# Side-chain swaps in a minibinder against a Klebsiella glycosyltransferase

The target was a glycosyltransferase family 2 protein from Klebsiella.

Target sequence: MNTTSVAIIMPVYNCQDTLDRAIKSVITQTYENWHLYIINDKSVDDLDNILGLYKDNEKISIIYNESNLGAAESRNVGLRLSYENVISFIDSDDSWYPDKLMIQMQSIQKGYDIVISNYRFISSIDNEVIYCKDEVSIDDFLKKKIRVCFSSLVHKRYDGLFFDKIGHEDFLYIYKLLLRHRKVKVEQKLLVDYYDTPGSLSNNKKKAAKWHYALLKKFTAKIK

Starting binder: MKSVEVRLKFKGSDGEEVITLIYINPRNFNKEIIERILKYSKLSDKEARILLRALRRRKRRKR

Structure prediction before any mutation:
């Protein structure tokens, strides 16, 4: 039986309170053919004790940026160093359900190129399941009719595909994936717990909406 | 056994140099990552010799 290997890329910055949960959710996956790339983006909190628990695990590579580069470049470090034919991501404040990779890799094995899933949004006051549409079109994505949790994304590797160092880098990365008319599967299963971290840049929804409109206008103007 | 500290240099998305560190245990390592480091990173002669020696020892064990 031929089992396809998965690169799991985890950017890390000042996440001592959530890091171990994120790592353990990877280690406990029922799909075993993975390698975890932890990119420590010059954190200043107390991560060394947590990371020390995993330094001798041959399925875990810990990479230390010499300066704070941001999540986009940290993910690019993981993309450049990894060799696996399938790419996945997990943010250091999120958690995967135990069967996530097993379920999504079955779709990869069936010939899908991109797999996303439903996820649970968790905050101090909210606990809501977010359901993704069954079909993903580039037009629906551009109009924000499709919400994609980045920690739910699994896709086949493309040489030369990297994050750009701009706002909304996750959106642009997915947009570049979709431009190739690739086969997308939406798993209608709850596979990720997304934790809303107070004060994170992802919580600035007003700025994000303005930036998203500008990005949309730029890319649709370039499409003939 | 001591881990080997390897300094990696990548070109960032904005054209600036990205420098990262990875620690490799030569007795318990992922062979594919070492091969990728050797292929895509600029290493000192000493670093390269250490990693190449580790790869040769792993191949002779014949898994």
């Amino acid at each position: 039986m031929n089992t396809t290997s998965v690169a799991i890329i985890m950017p890390v910055y000042n996440c001592q309170d959530t890091l171990d949960r994120a790592i353990k959710s990877v280690i406990t996956q029922t799909y075993e053919n993975w390698h975890l790339y932890i990119i420590n983006d010059k954190s200043v909190d107390d991560l060394d004790n947590i990371l020390g628990l995993y330094k001798d695990n041959e399925k875990i590579s810990i990479i230390y940026n010499e300066s704070n580069l941001g999540a986009a470049e940290s993910r690019n470090v993981g993309l450049r160093l990894s060799y696996e034919n399938v790419i996945s991501f997990i943010d250091s404040d999120d958690s995967w359900y135990p069967d996530k990779l097993m379920i999504q890799m079955q779709s990869i094995q069936k010939g899908y190129d991109i797999v996303i899933s439903n996820y649970r949004f968790i905050s101090s006051i909210d606990n809501e399941v977010i359901y993704c549409k069954d079909e993903v079109s580039i037009d629906d994505f551009l109009k924000k009719k499709i919400r994609v949790c980045f920690s739910s994304l699994v896709h086949k590797r493309y040489d030369g595909l990297f994050f750009d160092k701009i706002g909304h880098e996750d959106f642009l990365y997915i947009y570049k994936l979709l431009l190739r008319h690739r086969k997308v599967k939406v798993e209608q299963k709850l596979l990720v717990d997304y934790y809303d971290t107070p004060g994170s840049l992802s919580n600035n929804k007003k700025k994000a909406a303005k930036w998203h409109y500008a990005l949309l206008k730029k890319f649709t103007a370039k499409i003939k | 056994m001591k881990s080997v500290e390897v300094r990696l240099k990548f070109k960032g998305s904005d054209g600036e140099e990205v420098i990262t560190l990875i620690y490799i245990n030569p007795r318990n390592f992922n062979k594919e990552i070492i091969e990728r480091i050797l292929k895509y990173s600029k290493l000192s002669d000493k670093e390269a010799r250490i990693l190449l020696r580790a790869l040769r020892r792993r191949k002779r064990r014949k898994r």

All structures and binding effects here were computed, not measured, and may be mistaken.

## Leucine 21 to methionine, asparagine 30 to glycine

This pair of binder swaps weakened predicted binding. Leu21 had formed a backbone hydrogen bond with the target's Tyr64, while Asn30 had hydrogen-bonded to its His35 and Tyr83. The candidate could not be placed reliably on the target. Glycine's missing side chain may have mattered, but neither swap was tried alone.

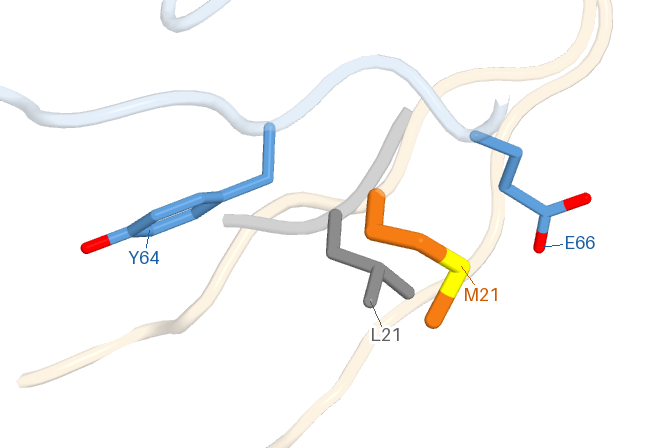
Leucine 21 to methionine near Tyr64 and Glu66, with the old side chain gray, the new one orange and target residues blue. Only one of the repeated predictions is pictured each time, with dashes for its possible hydrogen bonds; a bond that most other predictions lack is treated as absent in the text.

## Isoleucine 19 to proline

The modelled interface improved, making this candidate the running best. Like isoleucine, proline rested against the target's Glu66 and kept a backbone hydrogen bond to it, which proline can only accept. Its ring may have stiffened the strand usefully. Elsewhere, binder Ser3 gained hydrogen bonds to target Lys55 and Asp56.

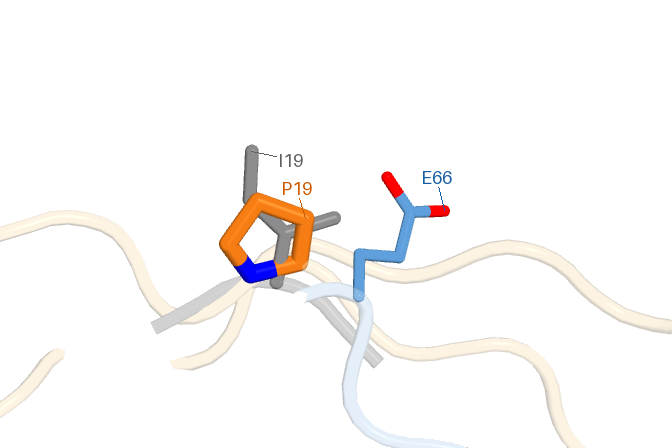
Isoleucine 19 to proline beside the target's Glu66.

## Glutamate 16 to aspartate, glutamate 32 to lysine

Predicted binding became much weaker. Glu16 had formed a salt bridge with the target's Lys165, whereas the shorter aspartate found no lasting partner. Lys32 still lay against the target's Tyr83, but with the charge reversed. Either swap could have been responsible.

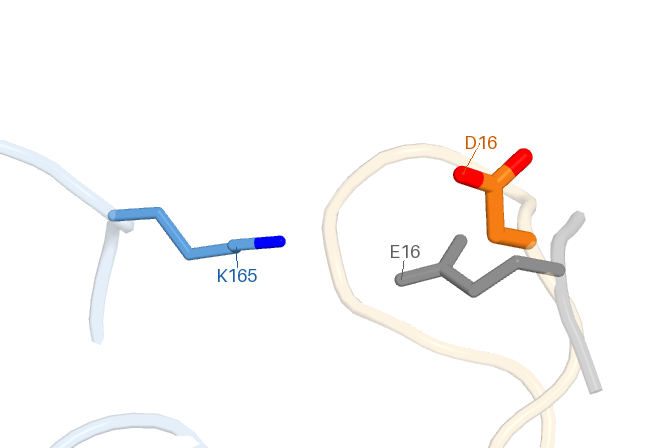
Glutamate 16 to aspartate with the target's Lys165.

## Glutamate 32 to arginine

On its own, this swap made the modelled interface deteriorate sharply. Arginine kept glutamate's contact with target Tyr83, while binder Thr20 lost touch with target Val77. Together with the lysine candidate, this suggested that a long, positive side chain was a poor fit here.

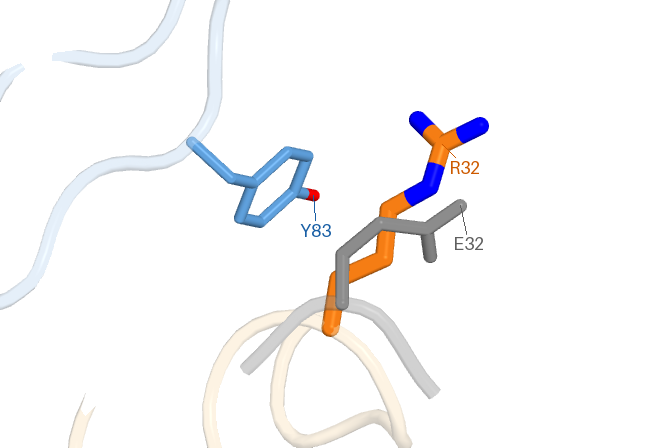
Glutamate 32 to arginine beside the target's Tyr83.

## Threonine 20 to valine, glutamate 32 to serine

Predicted binding grew much stronger, and both swaps entered the running best. Valine met the target's Ile63 and Val77 as threonine had, but with a methyl replacing the hydroxyl, plausibly a better match for these greasy neighbours. The small, neutral Ser32 still touched target Tyr83. Their contributions could not be separated.

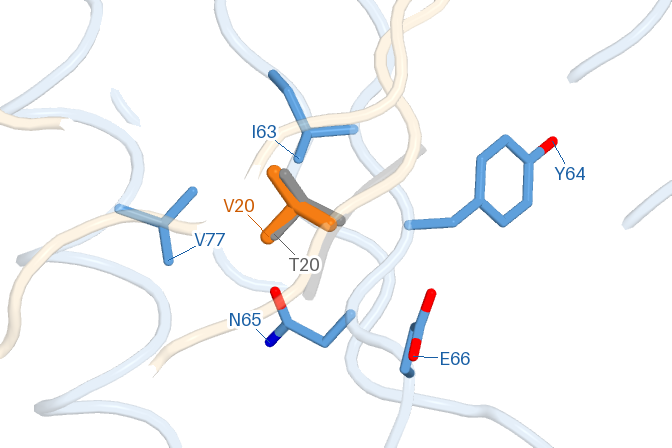
Threonine 20 to valine among the target's Ile63, Tyr64, Asn65, Glu66 and Val77.

## Isoleucine 33 to phenylalanine

The modelled interface was essentially unchanged, so isoleucine stayed. It had touched both Leu81 and Tyr83 on the target, and phenylalanine retained only Leu81. The larger ring seemed tolerated without adding anything.

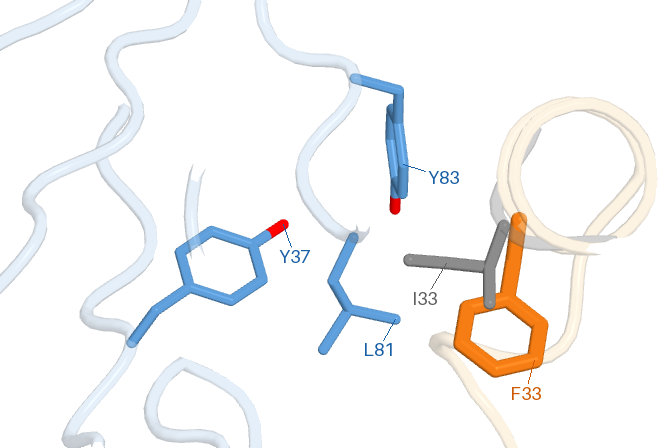
Isoleucine 33 to phenylalanine near the target's Tyr37, Leu81 and Tyr83.

## Arginine 27 to lysine

This swap left predicted binding about level and was not kept. Arginine had leaned on the target's Glu58, and lysine formed a salt bridge with it. Either positive side chain apparently suited this acidic neighbour.

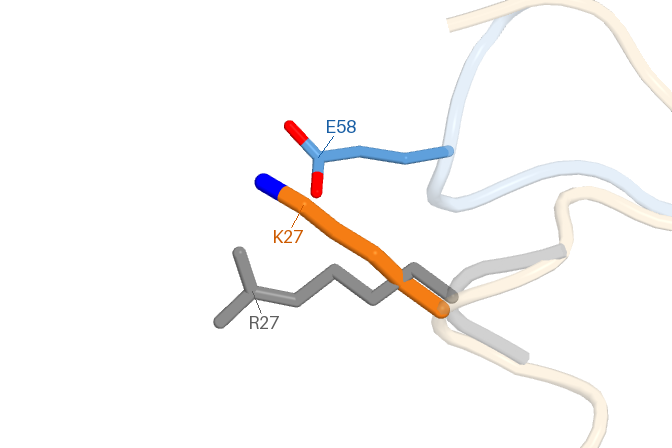
Arginine 27 to lysine beside the target's Glu58.

## Proline 19 to valine

The modelled interface deteriorated badly. Valine preserved the contacts with target Glu66, yet the binder shifted and its Ser3 lost the hydrogen bonds to target Lys55 and Asp56. Since proline had also beaten isoleucine, its value probably lay in setting the binder's overall position.

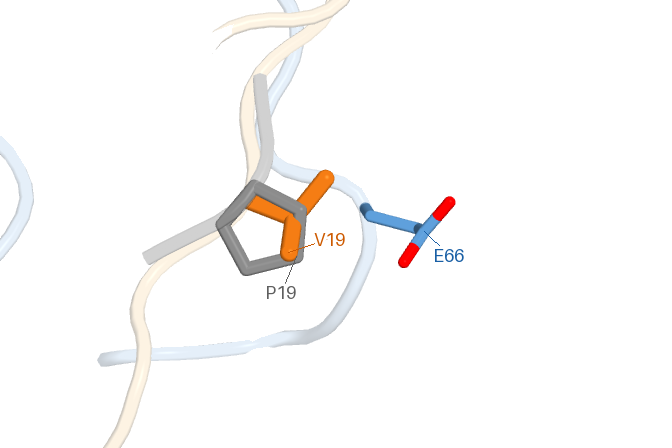
Proline 19 to valine beside the target's Glu66.

## Leucine 21 to isoleucine

Predicted binding held steady, and leucine remained. Isoleucine kept the backbone hydrogen bond with the target's Tyr64 and also brushed its Glu66, to no evident benefit.

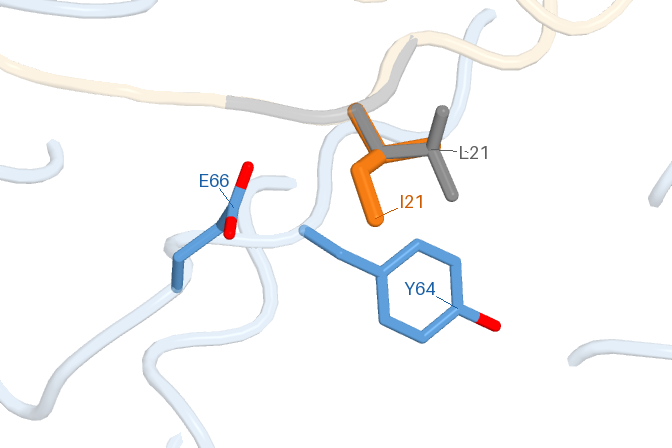
Leucine 21 to isoleucine near the target's Tyr64 and Glu66.

## Serine 3 to aspartate, tyrosine 40 to histidine

A large drop in predicted binding followed. Ser3 had hydrogen-bonded to the target's Lys55 and Asp56. Tyr40 had nestled against its Arg80 and Phe162 while hydrogen-bonding to Asp159. Neither replacement held a stable contact, and the binder moved. Aspartate may have been repelled by Asp56, and histidine may have been too short.

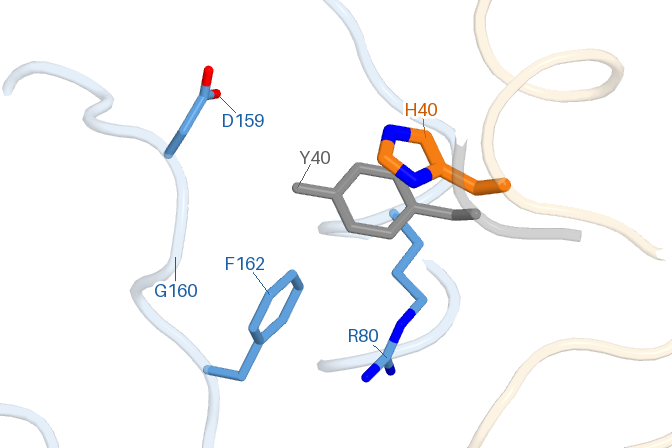
Tyrosine 40 to histidine near the target's Arg80, Asp159, Gly160 and Phe162.

## Tyrosine 40 to arginine

Predicted binding was far weaker, with no trustworthy placement of the binder. Arginine might in principle have paired with target Asp159, but it brought positive charge toward target Arg80. With histidine also unable to keep these contacts, tyrosine's combination of a broad ring and a hydroxyl looked important.

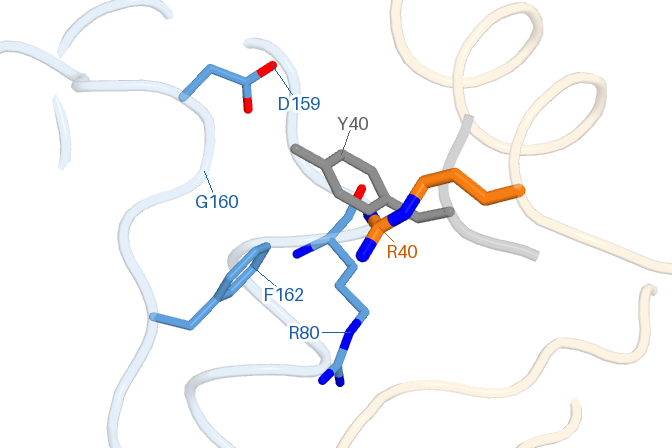
Tyrosine 40 to arginine, laid onto the earlier design's pose, near the target's Arg80, Asp159, Gly160 and Phe162.

## Asparagine 28 to histidine

The modelled interface improved, and histidine joined the running best. Asparagine had touched the target's His35 and hydrogen-bonded to the backbone of its Glu58. Histidine gave up that bond but contacted both His35 and Tyr83 and hydrogen-bonded to Tyr37. A polar ring seemed well matched to this aromatic patch.

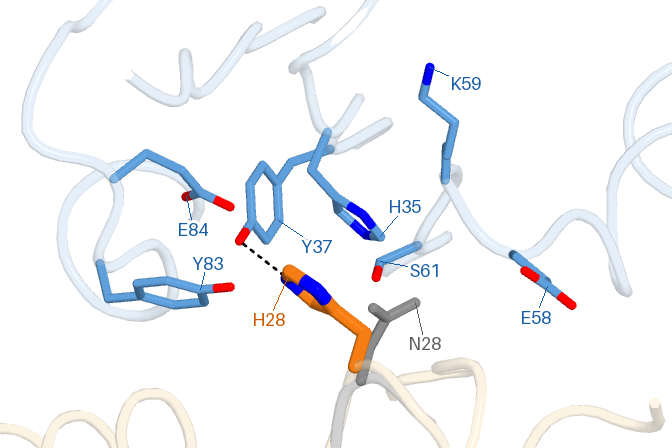
Asparagine 28 to histidine among target residues including His35, Tyr37, Glu58 and Tyr83.

## Tyrosine 23 to phenylalanine, lysine 39 to arginine

Little changed in predicted binding, and neither swap was adopted. Phe23 reproduced tyrosine's packing against target Lys55 and Tyr64 and its backbone bond to Ile62, so the hydroxyl appeared dispensable. Arg39 preserved lysine's salt bridge with target Asp159.

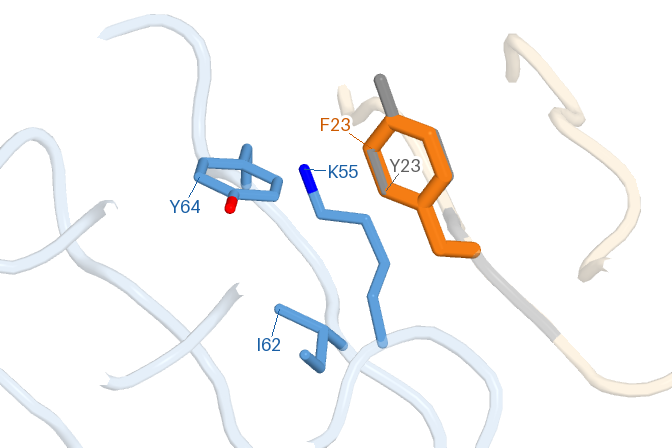
Tyrosine 23 to phenylalanine near the target's Lys55, Ile62 and Tyr64.

## Glutamate 16 to lysine, leucine 21 to alanine

Here the modelled interface deteriorated steeply. Lys16 lost the salt bridge with target Lys165 and found no partner, even with the target's acidic Glu73 nearby. Ala21 kept the backbone bond to target Tyr64. The lost bridge echoed the Asp16 candidate, although trimming leucine could also have contributed.

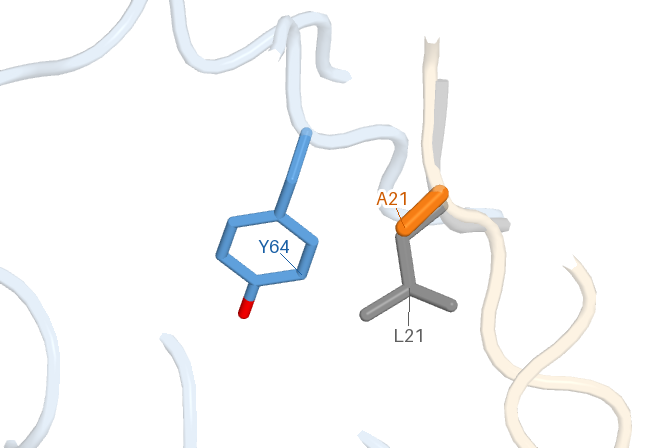
Leucine 21 to alanine beside the target's Tyr64.

## Lysine 11 to isoleucine, tyrosine 23 to asparagine

Predicted binding stayed much the same, leaving the running best in place. Ile11 only grazed the target's Arg80, losing the hydrogen bond made by lysine's backbone. Asn23 traded packing against target Lys55 and Tyr64 for a hydrogen bond to the Lys55 backbone and contact with Ile62, and its backbone bond to Ile62 survived. Gains and losses may have cancelled.

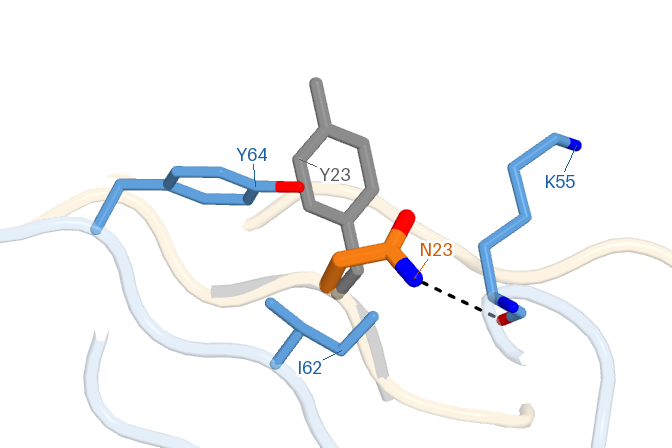
Tyrosine 23 to asparagine near the target's Lys55, Ile62 and Tyr64.

## Serine 3 to valine, isoleucine 33 to phenylalanine

This candidate had weaker predicted binding. Val3 scarcely reached the target's Lys55 and lost serine's hydrogen bonds to Lys55 and Asp56. Phe33 kept isoleucine's contacts with target Leu81 and Tyr83. Because phenylalanine had been neutral in an earlier design, losing serine was the likelier cause.

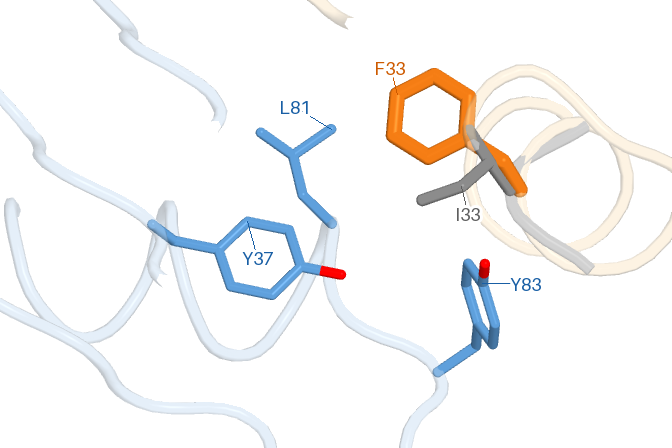
Isoleucine 33 to phenylalanine with the target's Tyr37, Leu81 and Tyr83.

## The overall best design

The best candidate carried isoleucine 19 to proline, threonine 20 to valine, asparagine 28 to histidine and glutamate 32 to serine. Its interface was modelled with confidence, and its predicted binding was much stronger than the starting binder's.

Final binder: MKSVEVRLKFKGSDGEEVPVLIYINPRHFNKSIIERILKYSKLSDKEARILLRALRRRKRRKR

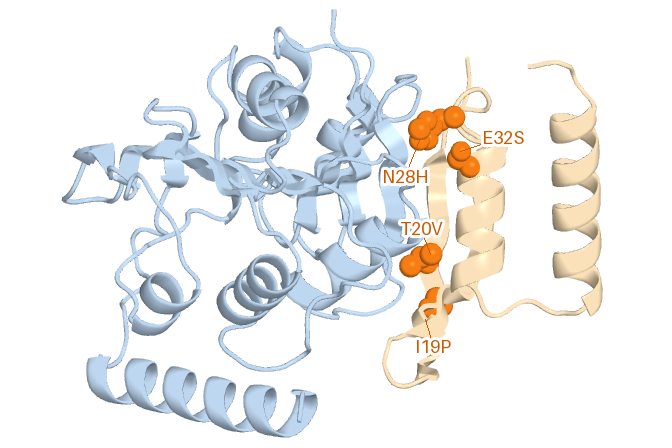
The final complex, with the target pale blue, the binder pale orange and side chains that differ from the start as orange spheres.

## What this target wants from a binder

The predictions favored a binder strand, positions 19 to 23, pairing its backbone with the target's Ile62, Tyr64 and Glu66. Proline did best at 19, and a small hydrophobic residue at 20 appeared to suit target Ile63 and Val77. Position 23 was more forgiving.

Around the target's His35, Tyr37, Leu81 and Tyr83, they favored histidine at binder position 28, a small neutral residue at 32 and a hydrophobic one at 33. Tyrosine was preferred at 40, against target Arg80, Asp159 and Phe162. Either lysine or arginine served at 27 and 39, opposite target Glu58 and Asp159 respectively.

Binder Ser3, Glu16 and Asn30 looked worth keeping for their polar contacts, though each was changed only alongside another residue. The clearest things to avoid in these models were valine in place of Pro19, a long positive side chain at 32 and arginine in place of Tyr40.